Mutating an antibody Fv against a Kutzneria CSD domain-containing protein

The target was a CSD domain-containing protein from Kutzneria.

Target sequence: MAEGTVTWWHGGKGYGFVCPDGGGPDLTVYFTQLRDGLTKLVQGDRVSYELVTTSKGPLVVNVRTAVDHERK

Starting Fv, numbered sequentially along each chain: VH: QVQLVESGGGVVQPGRSLRLSCAASGFTISTYFMHWVRQAPGKGLEWVAIIFNVGDDTYYADSVKGRFTISRDNSKNTLHLQMNSLRAEDTAIYYCARQILGISPYAKEYQTAVWGQGTTVTVSS VL: QSVLTQPPSVSEAPRQRVTISCSGSSSNIGSNIVNWYQQFPGKAPKLLIYYNNRRPSGVSDRFSGSKSGTSASLAISGLQSEDEAYYYCAALDSSKNRYVFGGGTKLTVL

All structures and outcomes here were computed, and none was measured.

Step 1 combined heavy-chain Val54→Trp, Asp57→Glu and Leu101→Pro, and predicted affinity fell sharply from that of the starting design. Val54 had rested against target Phe17, Asp57 had hydrogen-bonded to target His10 and Tyr15, and Leu101 had covered target Trp8. The variant could not be placed reliably, so added bulk, a longer acid and a constrained CDR-H3 backbone all remained possible causes.

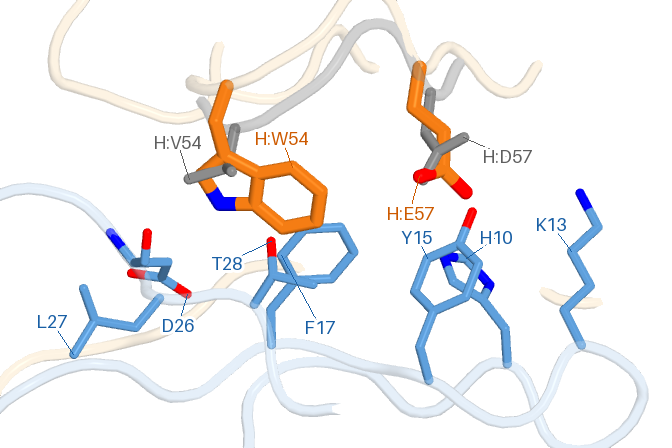
Heavy-chain Val54→Trp and Asp57→Glu overlaid on the earlier pose near target His10, Tyr15 and Phe17, with old side chains gray, new ones orange and target residues blue. Throughout, dashed lines are the polar contacts of just the one model drawn; the text counts only contacts that most of the models share.

In step 2, heavy-chain Phe33→Trp and Val54→Ile with light-chain Ile33→Leu scored far below the starting design. Phe33 had lain against target Phe17 and Asp26, while light-chain Ile33 had contacted target Gln43 and Gly44 and made a backbone hydrogen bond to Gln43. All three replacements stayed hydrophobic, yet no dependable complex emerged, suggesting that shape mattered at one or more sites.

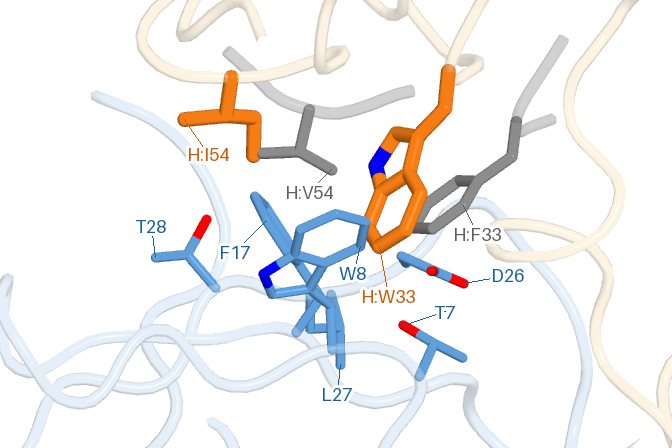
Heavy-chain Phe33→Trp and Val54→Ile beside target Trp8, Phe17, Asp26 and Thr28.

Step 3 paired heavy-chain Gln111→Leu with light-chain Ile33→Pro. Predicted affinity dropped steeply, and the binding geometry became uncertain. Leucine could not reproduce the hydrogen bond from Gln111 to the backbone of target Pro20, and proline, lacking an amide hydrogen, may have disturbed the backbone bond to target Gln43.

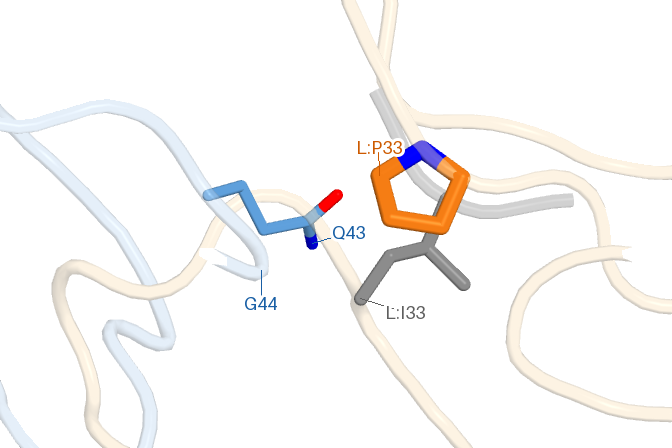
Light-chain Ile33→Pro overlaid on the earlier pose at target Gln43 and Gly44.

Heavy-chain Ser104→Asp and light-chain Ile33→Phe, tested in step 4, scored well below the starting design. Ser104 had only grazed target Thr5 and Asp21. A new acid there might have been repelled by Asp21, or the phenyl ring might have crowded target Gln43 and Gly44, but the model was too uncertain to tell.

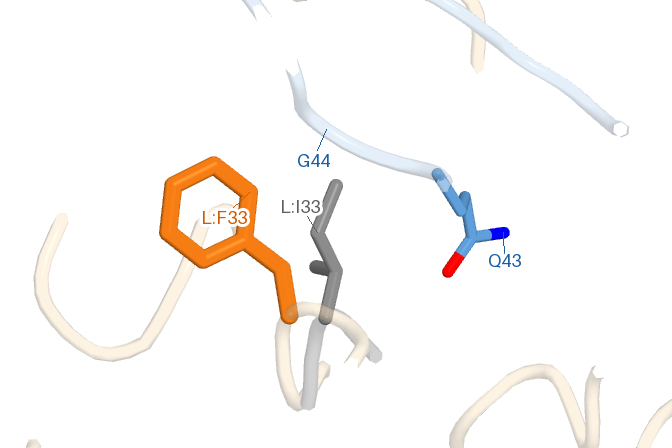
Light-chain Ile33→Phe superimposed on the earlier pose next to target Gln43 and Gly44.

Step 5 introduced heavy-chain Asn53→Ser and Ile103→Leu, and predicted affinity fell. Asn53 had made only marginal contact with target Pro25 and Asp26, and Ile103 had no persistent partner. These contacts did not explain the decline, and the variant gave no trustworthy structure.

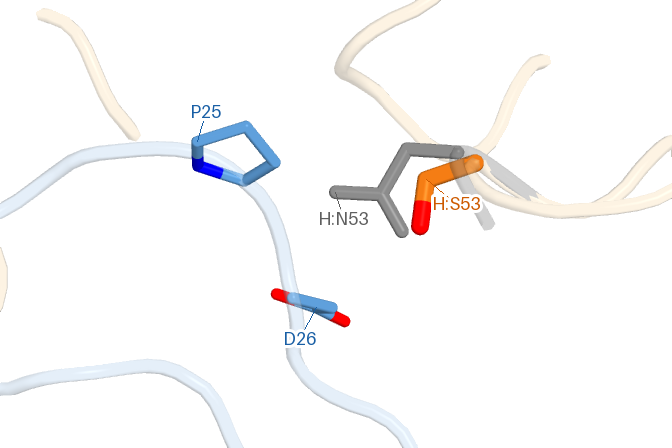
Heavy-chain Asn53→Ser near target Pro25 and Asp26.

With heavy-chain Asp57→Gly and Ser104→Asp, step 6 scored below the starting design. Glycine removed the carboxylate that had bonded to target His10 and Tyr15, and position 104 again brought an acid near target Asp21. Either could have contributed, though the variant's placement was unresolved.

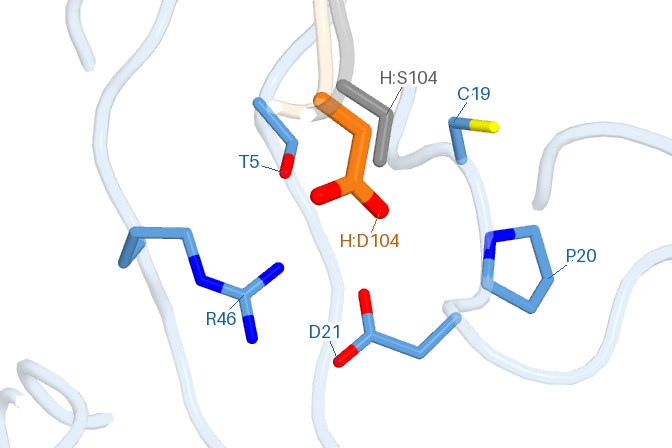
Heavy-chain Ser104→Asp overlaid on the earlier pose among target Thr5, Asp21 and Arg46.

Step 7 tested heavy-chain Phe33→Pro with light-chain Asn32→Tyr and left predicted affinity about level. Proline gave up the packing on target Phe17 and only brushed Asp26. Tyrosine kept the contact with target Gln43 and extended it to Val42, while heavy-chain Gln111 gained a hydrogen bond to the backbone of target Gly24. Gains and losses may have cancelled, and the starting design was retained.

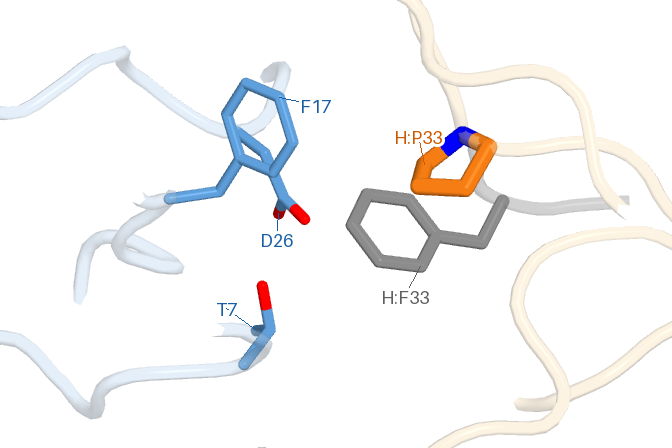
Heavy-chain Phe33→Pro beside target Thr7, Phe17 and Asp26.

In step 8, heavy-chain Tyr106→Asn joined light-chain Tyr51→Arg and Asn97→Ile, and predicted affinity fell heavily. Tyr106 had spanned target Asp21, Arg46 and Glu70, Tyr51 had packed against target Gly44 and hydrogen-bonded to its backbone, and Asn97 had skimmed target Trp8. Losing two broad aromatic surfaces plausibly explained why no reliable complex was obtained.

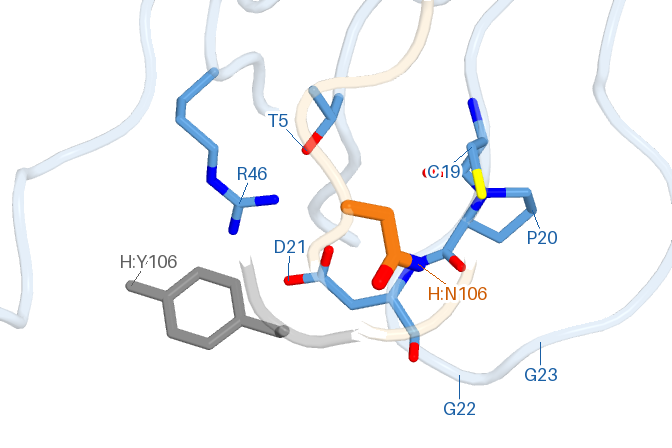
Heavy-chain Tyr106→Asn laid onto the earlier pose near target Asp21 and Arg46.

Step 9 made the heavy-chain mutations Thr112→Lys and Ala113→Glu, and predicted affinity rose. Neither original CDR-H3 residue had engaged the target consistently. Lys112 now formed a salt bridge with target Asp26 and a hydrogen bond to the backbone of Gly24, as suits a long, positively charged side chain. Glu113 had no steady partner, although heavy-chain Glu109 came to rest on target Cys19. The lysine was the likelier contributor, but it was not tested alone. Both mutations were carried forward as the best design so far.

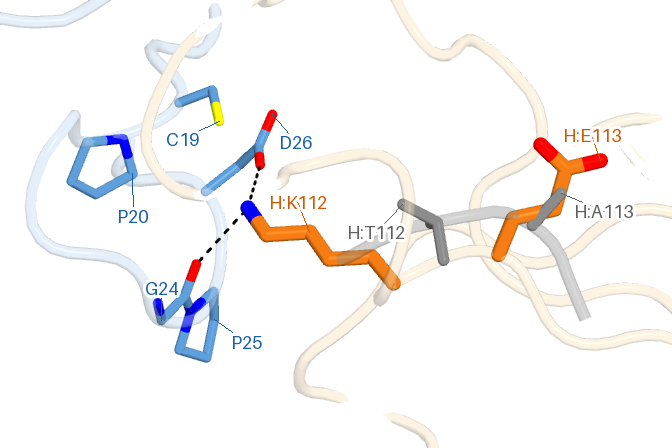
Heavy-chain Thr112→Lys and Ala113→Glu near target Gly24, Pro25 and Asp26, with the old binder laid onto the new pose.

Heavy-chain Thr31→Ser, Val54→Ile and Tyr59→His made up step 10, which scored below the best design so far. Ser31 preserved the contact with target Pro25, and Ile54 packed on target Phe17 and Thr28, which valine by now only grazed. His59 still lay against target Trp8 and His10 but lacked the tyrosine's hydrogen bond to His10, a loss that may have outweighed the added packing.

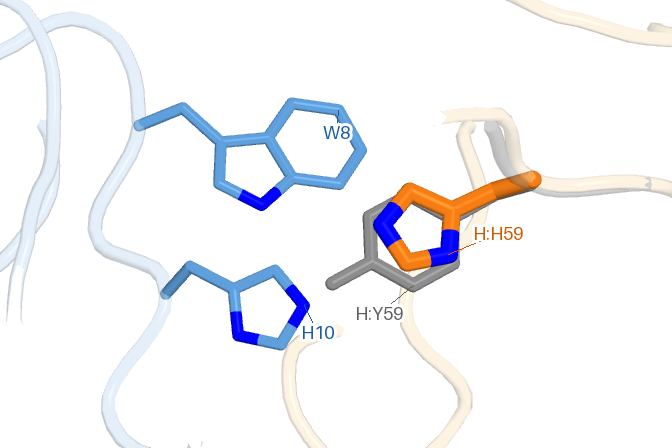
Heavy-chain Tyr59→His against target Trp8 and His10.

Step 11 combined heavy-chain Val54→Phe and Lys112→Leu, and predicted affinity fell markedly. Leucine could supply neither the salt bridge to target Asp26 nor the bond to Gly24. Phenylalanine may also have been too large beside target Phe17 and Thr28, but no credible structure was available to check this.

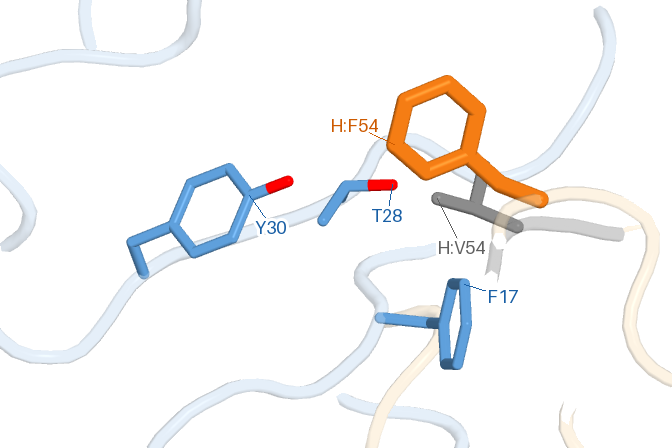
Heavy-chain Val54→Phe overlaid on the earlier pose by target Phe17, Thr28 and Tyr30.

In step 12, heavy-chain Thr31→Ser and Tyr59→Asp with light-chain Leu92→Trp scored far below the best design so far. Thr31 had contacted target Pro25, and Tyr59 and Leu92 had both packed against target Trp8. Replacing one with a short acid and enlarging the other may have spoiled the fit around that indole ring, although the variant's position was uncertain.

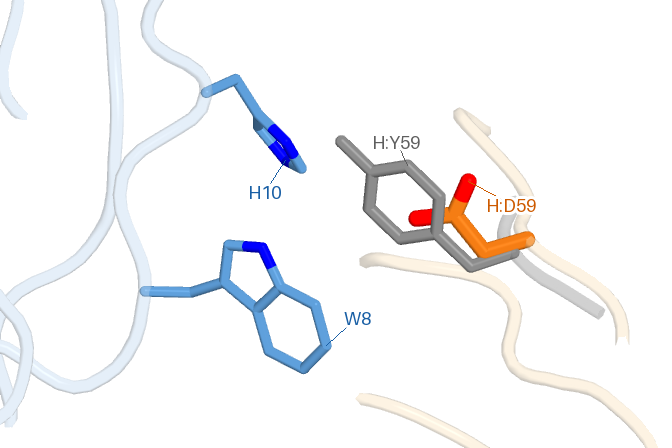
Heavy-chain Tyr59→Asp superimposed on the earlier pose at target Trp8 and His10.

Step 13 paired heavy-chain Phe33→Gln with light-chain Asn97→Glu, giving a large fall in predicted affinity. Gln33 hydrogen-bonded to target Asp26 but no longer covered Phe17, and Glu97 made only glancing contact with target Trp8 and His10. Heavy-chain Ser104 lost a hydrogen bond to target Thr5, and both it and Glu109 lost their packing on target Cys19. The new polar bond evidently did not compensate.

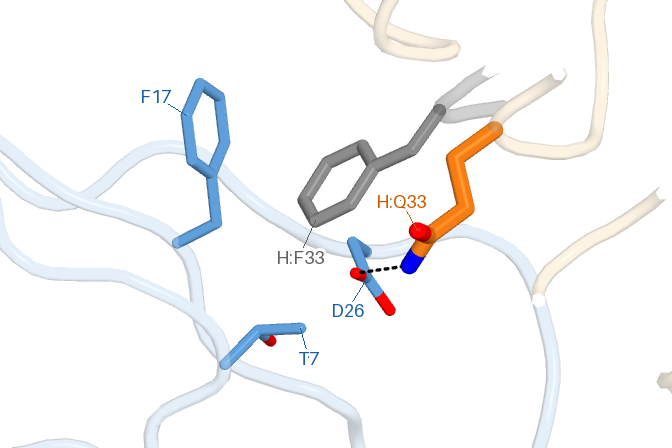
Heavy-chain Phe33→Gln near target Thr7, Phe17 and Asp26.

Step 14 used heavy-chain Phe33→Lys and light-chain Asn97→Asp, and scored far below the best design so far. Lys33 formed a salt bridge with target Asp26 but left Phe17, while Asp97 skirted target Trp8, Trp9 and His10. Heavy-chain Thr31 lost its contact with target Pro25, Asn53 its bond to the Asp26 backbone, and Asp57 its salt bridge with target Lys13. Because Pro33 had given up Phe17 in step 7 without a net penalty, that loss alone was an incomplete explanation. A polar residue at heavy-chain 33 or an acid at light-chain 97 could have been responsible in both this step and step 13.

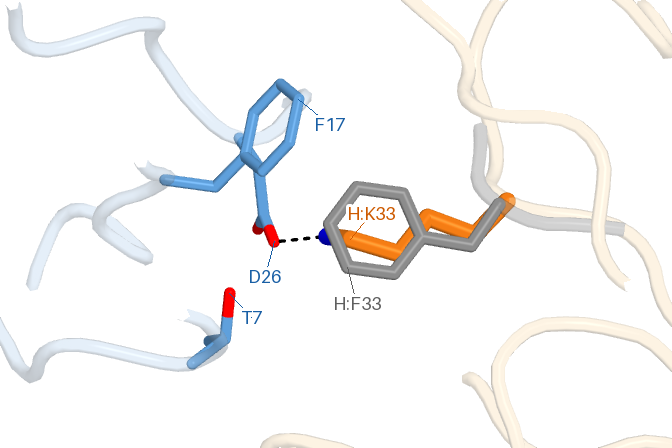
Heavy-chain Phe33→Lys near target Thr7, Phe17 and Asp26.

Heavy-chain Phe52→His, Gly55→Leu and Gln99→Ile followed in step 15, and predicted affinity dropped sharply. Phe52 had sat against target Trp8, His10 and Phe17, Gly55 had just reached target Tyr15, and Gln99 had hydrogen-bonded to target Asp26. A more polar ring in that aromatic cluster and the loss of the Gln99 amide were plausible costs, but the complex could not be modelled with confidence.

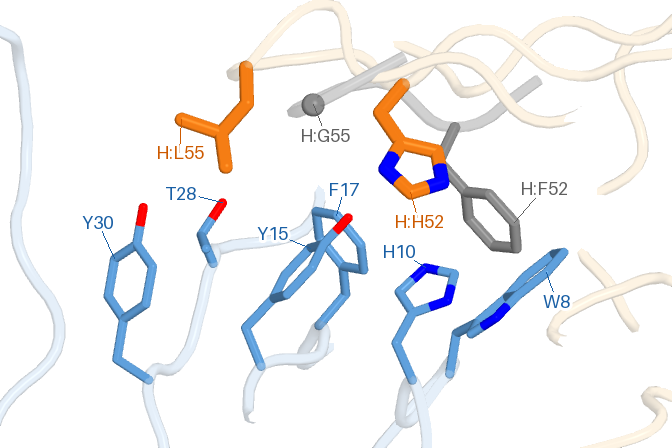
Heavy-chain Phe52→His and Gly55→Leu among target Trp8, His10, Tyr15 and Phe17.

Step 16 introduced heavy-chain Gly55→Pro and Tyr110→Pro with light-chain Ser31→His, and scored above the best design so far. Pro55 packed against target Tyr15, Phe17 and Thr28, where glycine had offered almost no surface, and heavy-chain Val54 gained a backbone hydrogen bond to Thr28. Position 110 had no stable contact before or after, and His31 only brushed target Val42 and Gln43. Heavy-chain Lys108 gained a main-chain hydrogen bond with target Asp21 and packing on Gly22, while Glu109 left target Cys19. The prolines may have steadied their loops in useful shapes, although no mutation was isolated. All three were carried forward.

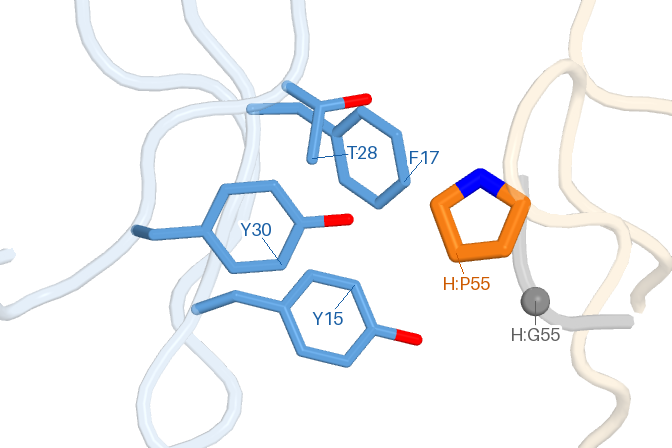
Heavy-chain Gly55→Pro beside target Tyr15, Phe17 and Thr28.

In step 17, heavy-chain Phe33→Trp and Asp57→Leu were combined with light-chain Ile33→Asn, and predicted affinity fell steeply. Leucine could not maintain the salt bridge to target Lys13 or the hydrogen bond to Tyr15. Tryptophan added bulk beside target Phe17, and asparagine reduced the nonpolar surface facing target Gln43 and Gly44. With no dependable structure, these effects could not be separated.

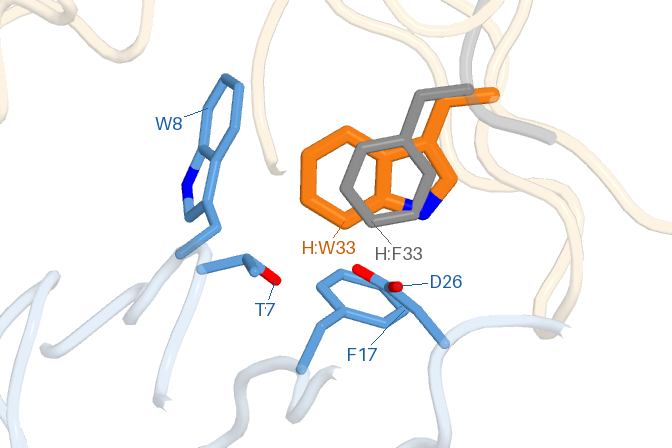
Heavy-chain Phe33→Trp near target Trp8, Phe17 and Asp26.

Step 18 tested the reversions heavy-chain Pro55→Gly and Lys112→Thr and light-chain His31→Ser, and scored below the best design so far. Gly55 and Thr112 had no lasting target contacts, whereas Ser31 brushed target Val42 and Gln43 as histidine had. Heavy-chain Val54 packed on target Phe17 but lost its bond to Thr28, and Lys108 no longer packed on target Gly22. This supported a role for Pro55, Lys112 or both.

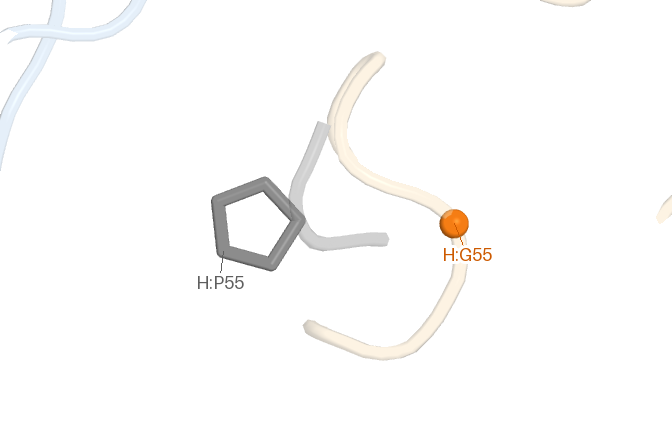
Heavy-chain Pro55→Gly with the old binder laid onto the new pose and no target residue close enough to be drawn.

The best design overall came from step 16 and carried heavy-chain Gly55→Pro, Tyr110→Pro, Thr112→Lys and Ala113→Glu with light-chain Ser31→His. Its predicted affinity was far above that of the starting design, and its interface was modelled with confidence.

Final sequence: VH: QVQLVESGGGVVQPGRSLRLSCAASGFTISTYFMHWVRQAPGKGLEWVAIIFNVPDDTYYADSVKGRFTISRDNSKNTLHLQMNSLRAEDTAIYYCARQILGISPYAKEPQKEVWGQGTTVTVSS VL: QSVLTQPPSVSEAPRQRVTISCSGSSSNIGHNIVNWYQQFPGKAPKLLIYYNNRRPSGVSDRFSGSKSGTSASLAISGLQSEDEAYYYCAALDSSKNRYVFGGGTKLTVL

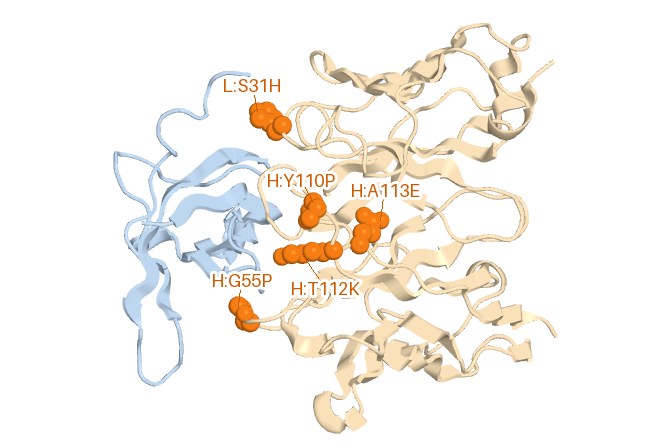
The final complex, with the target pale blue, the binder pale orange and side chains that differ from the start shown as orange spheres.

The predictions favored aromatic and aliphatic side chains against the target's exposed rings. Heavy-chain Phe52, Tyr59 and Leu101 and light-chain Leu92 surrounded target Trp8, while heavy-chain Phe33, Phe52 and the compact Pro55 covered target Phe17. Polar sites were matched by complementary groups: heavy-chain Lys112, Gln99 and Asn53 at target Asp26, Asp57 at target Lys13 and Tyr15, and the Tyr59 hydroxyl at target His10 and Lys13. In CDR-H3, a small hydroxyl at 104 suited target Thr5, and Tyr106 lay on target Arg46. Light-chain Ile33 and Tyr51 held target Gln43 and Gly44 through packing and backbone hydrogen bonds.

The predictions disfavored variants with larger residues at heavy-chain 54, tryptophan or polar residues at heavy-chain 33, acids at heavy-chain 104 or light-chain 97, or replacements of heavy-chain Asp57, Tyr59 or Lys112 or light-chain Ile33. Since every step changed several residues, these cautions apply most firmly to the combinations tested. The predicted gains came from keeping the established contacts and adding charge complementarity or compact packing at positions that had scarcely engaged the target.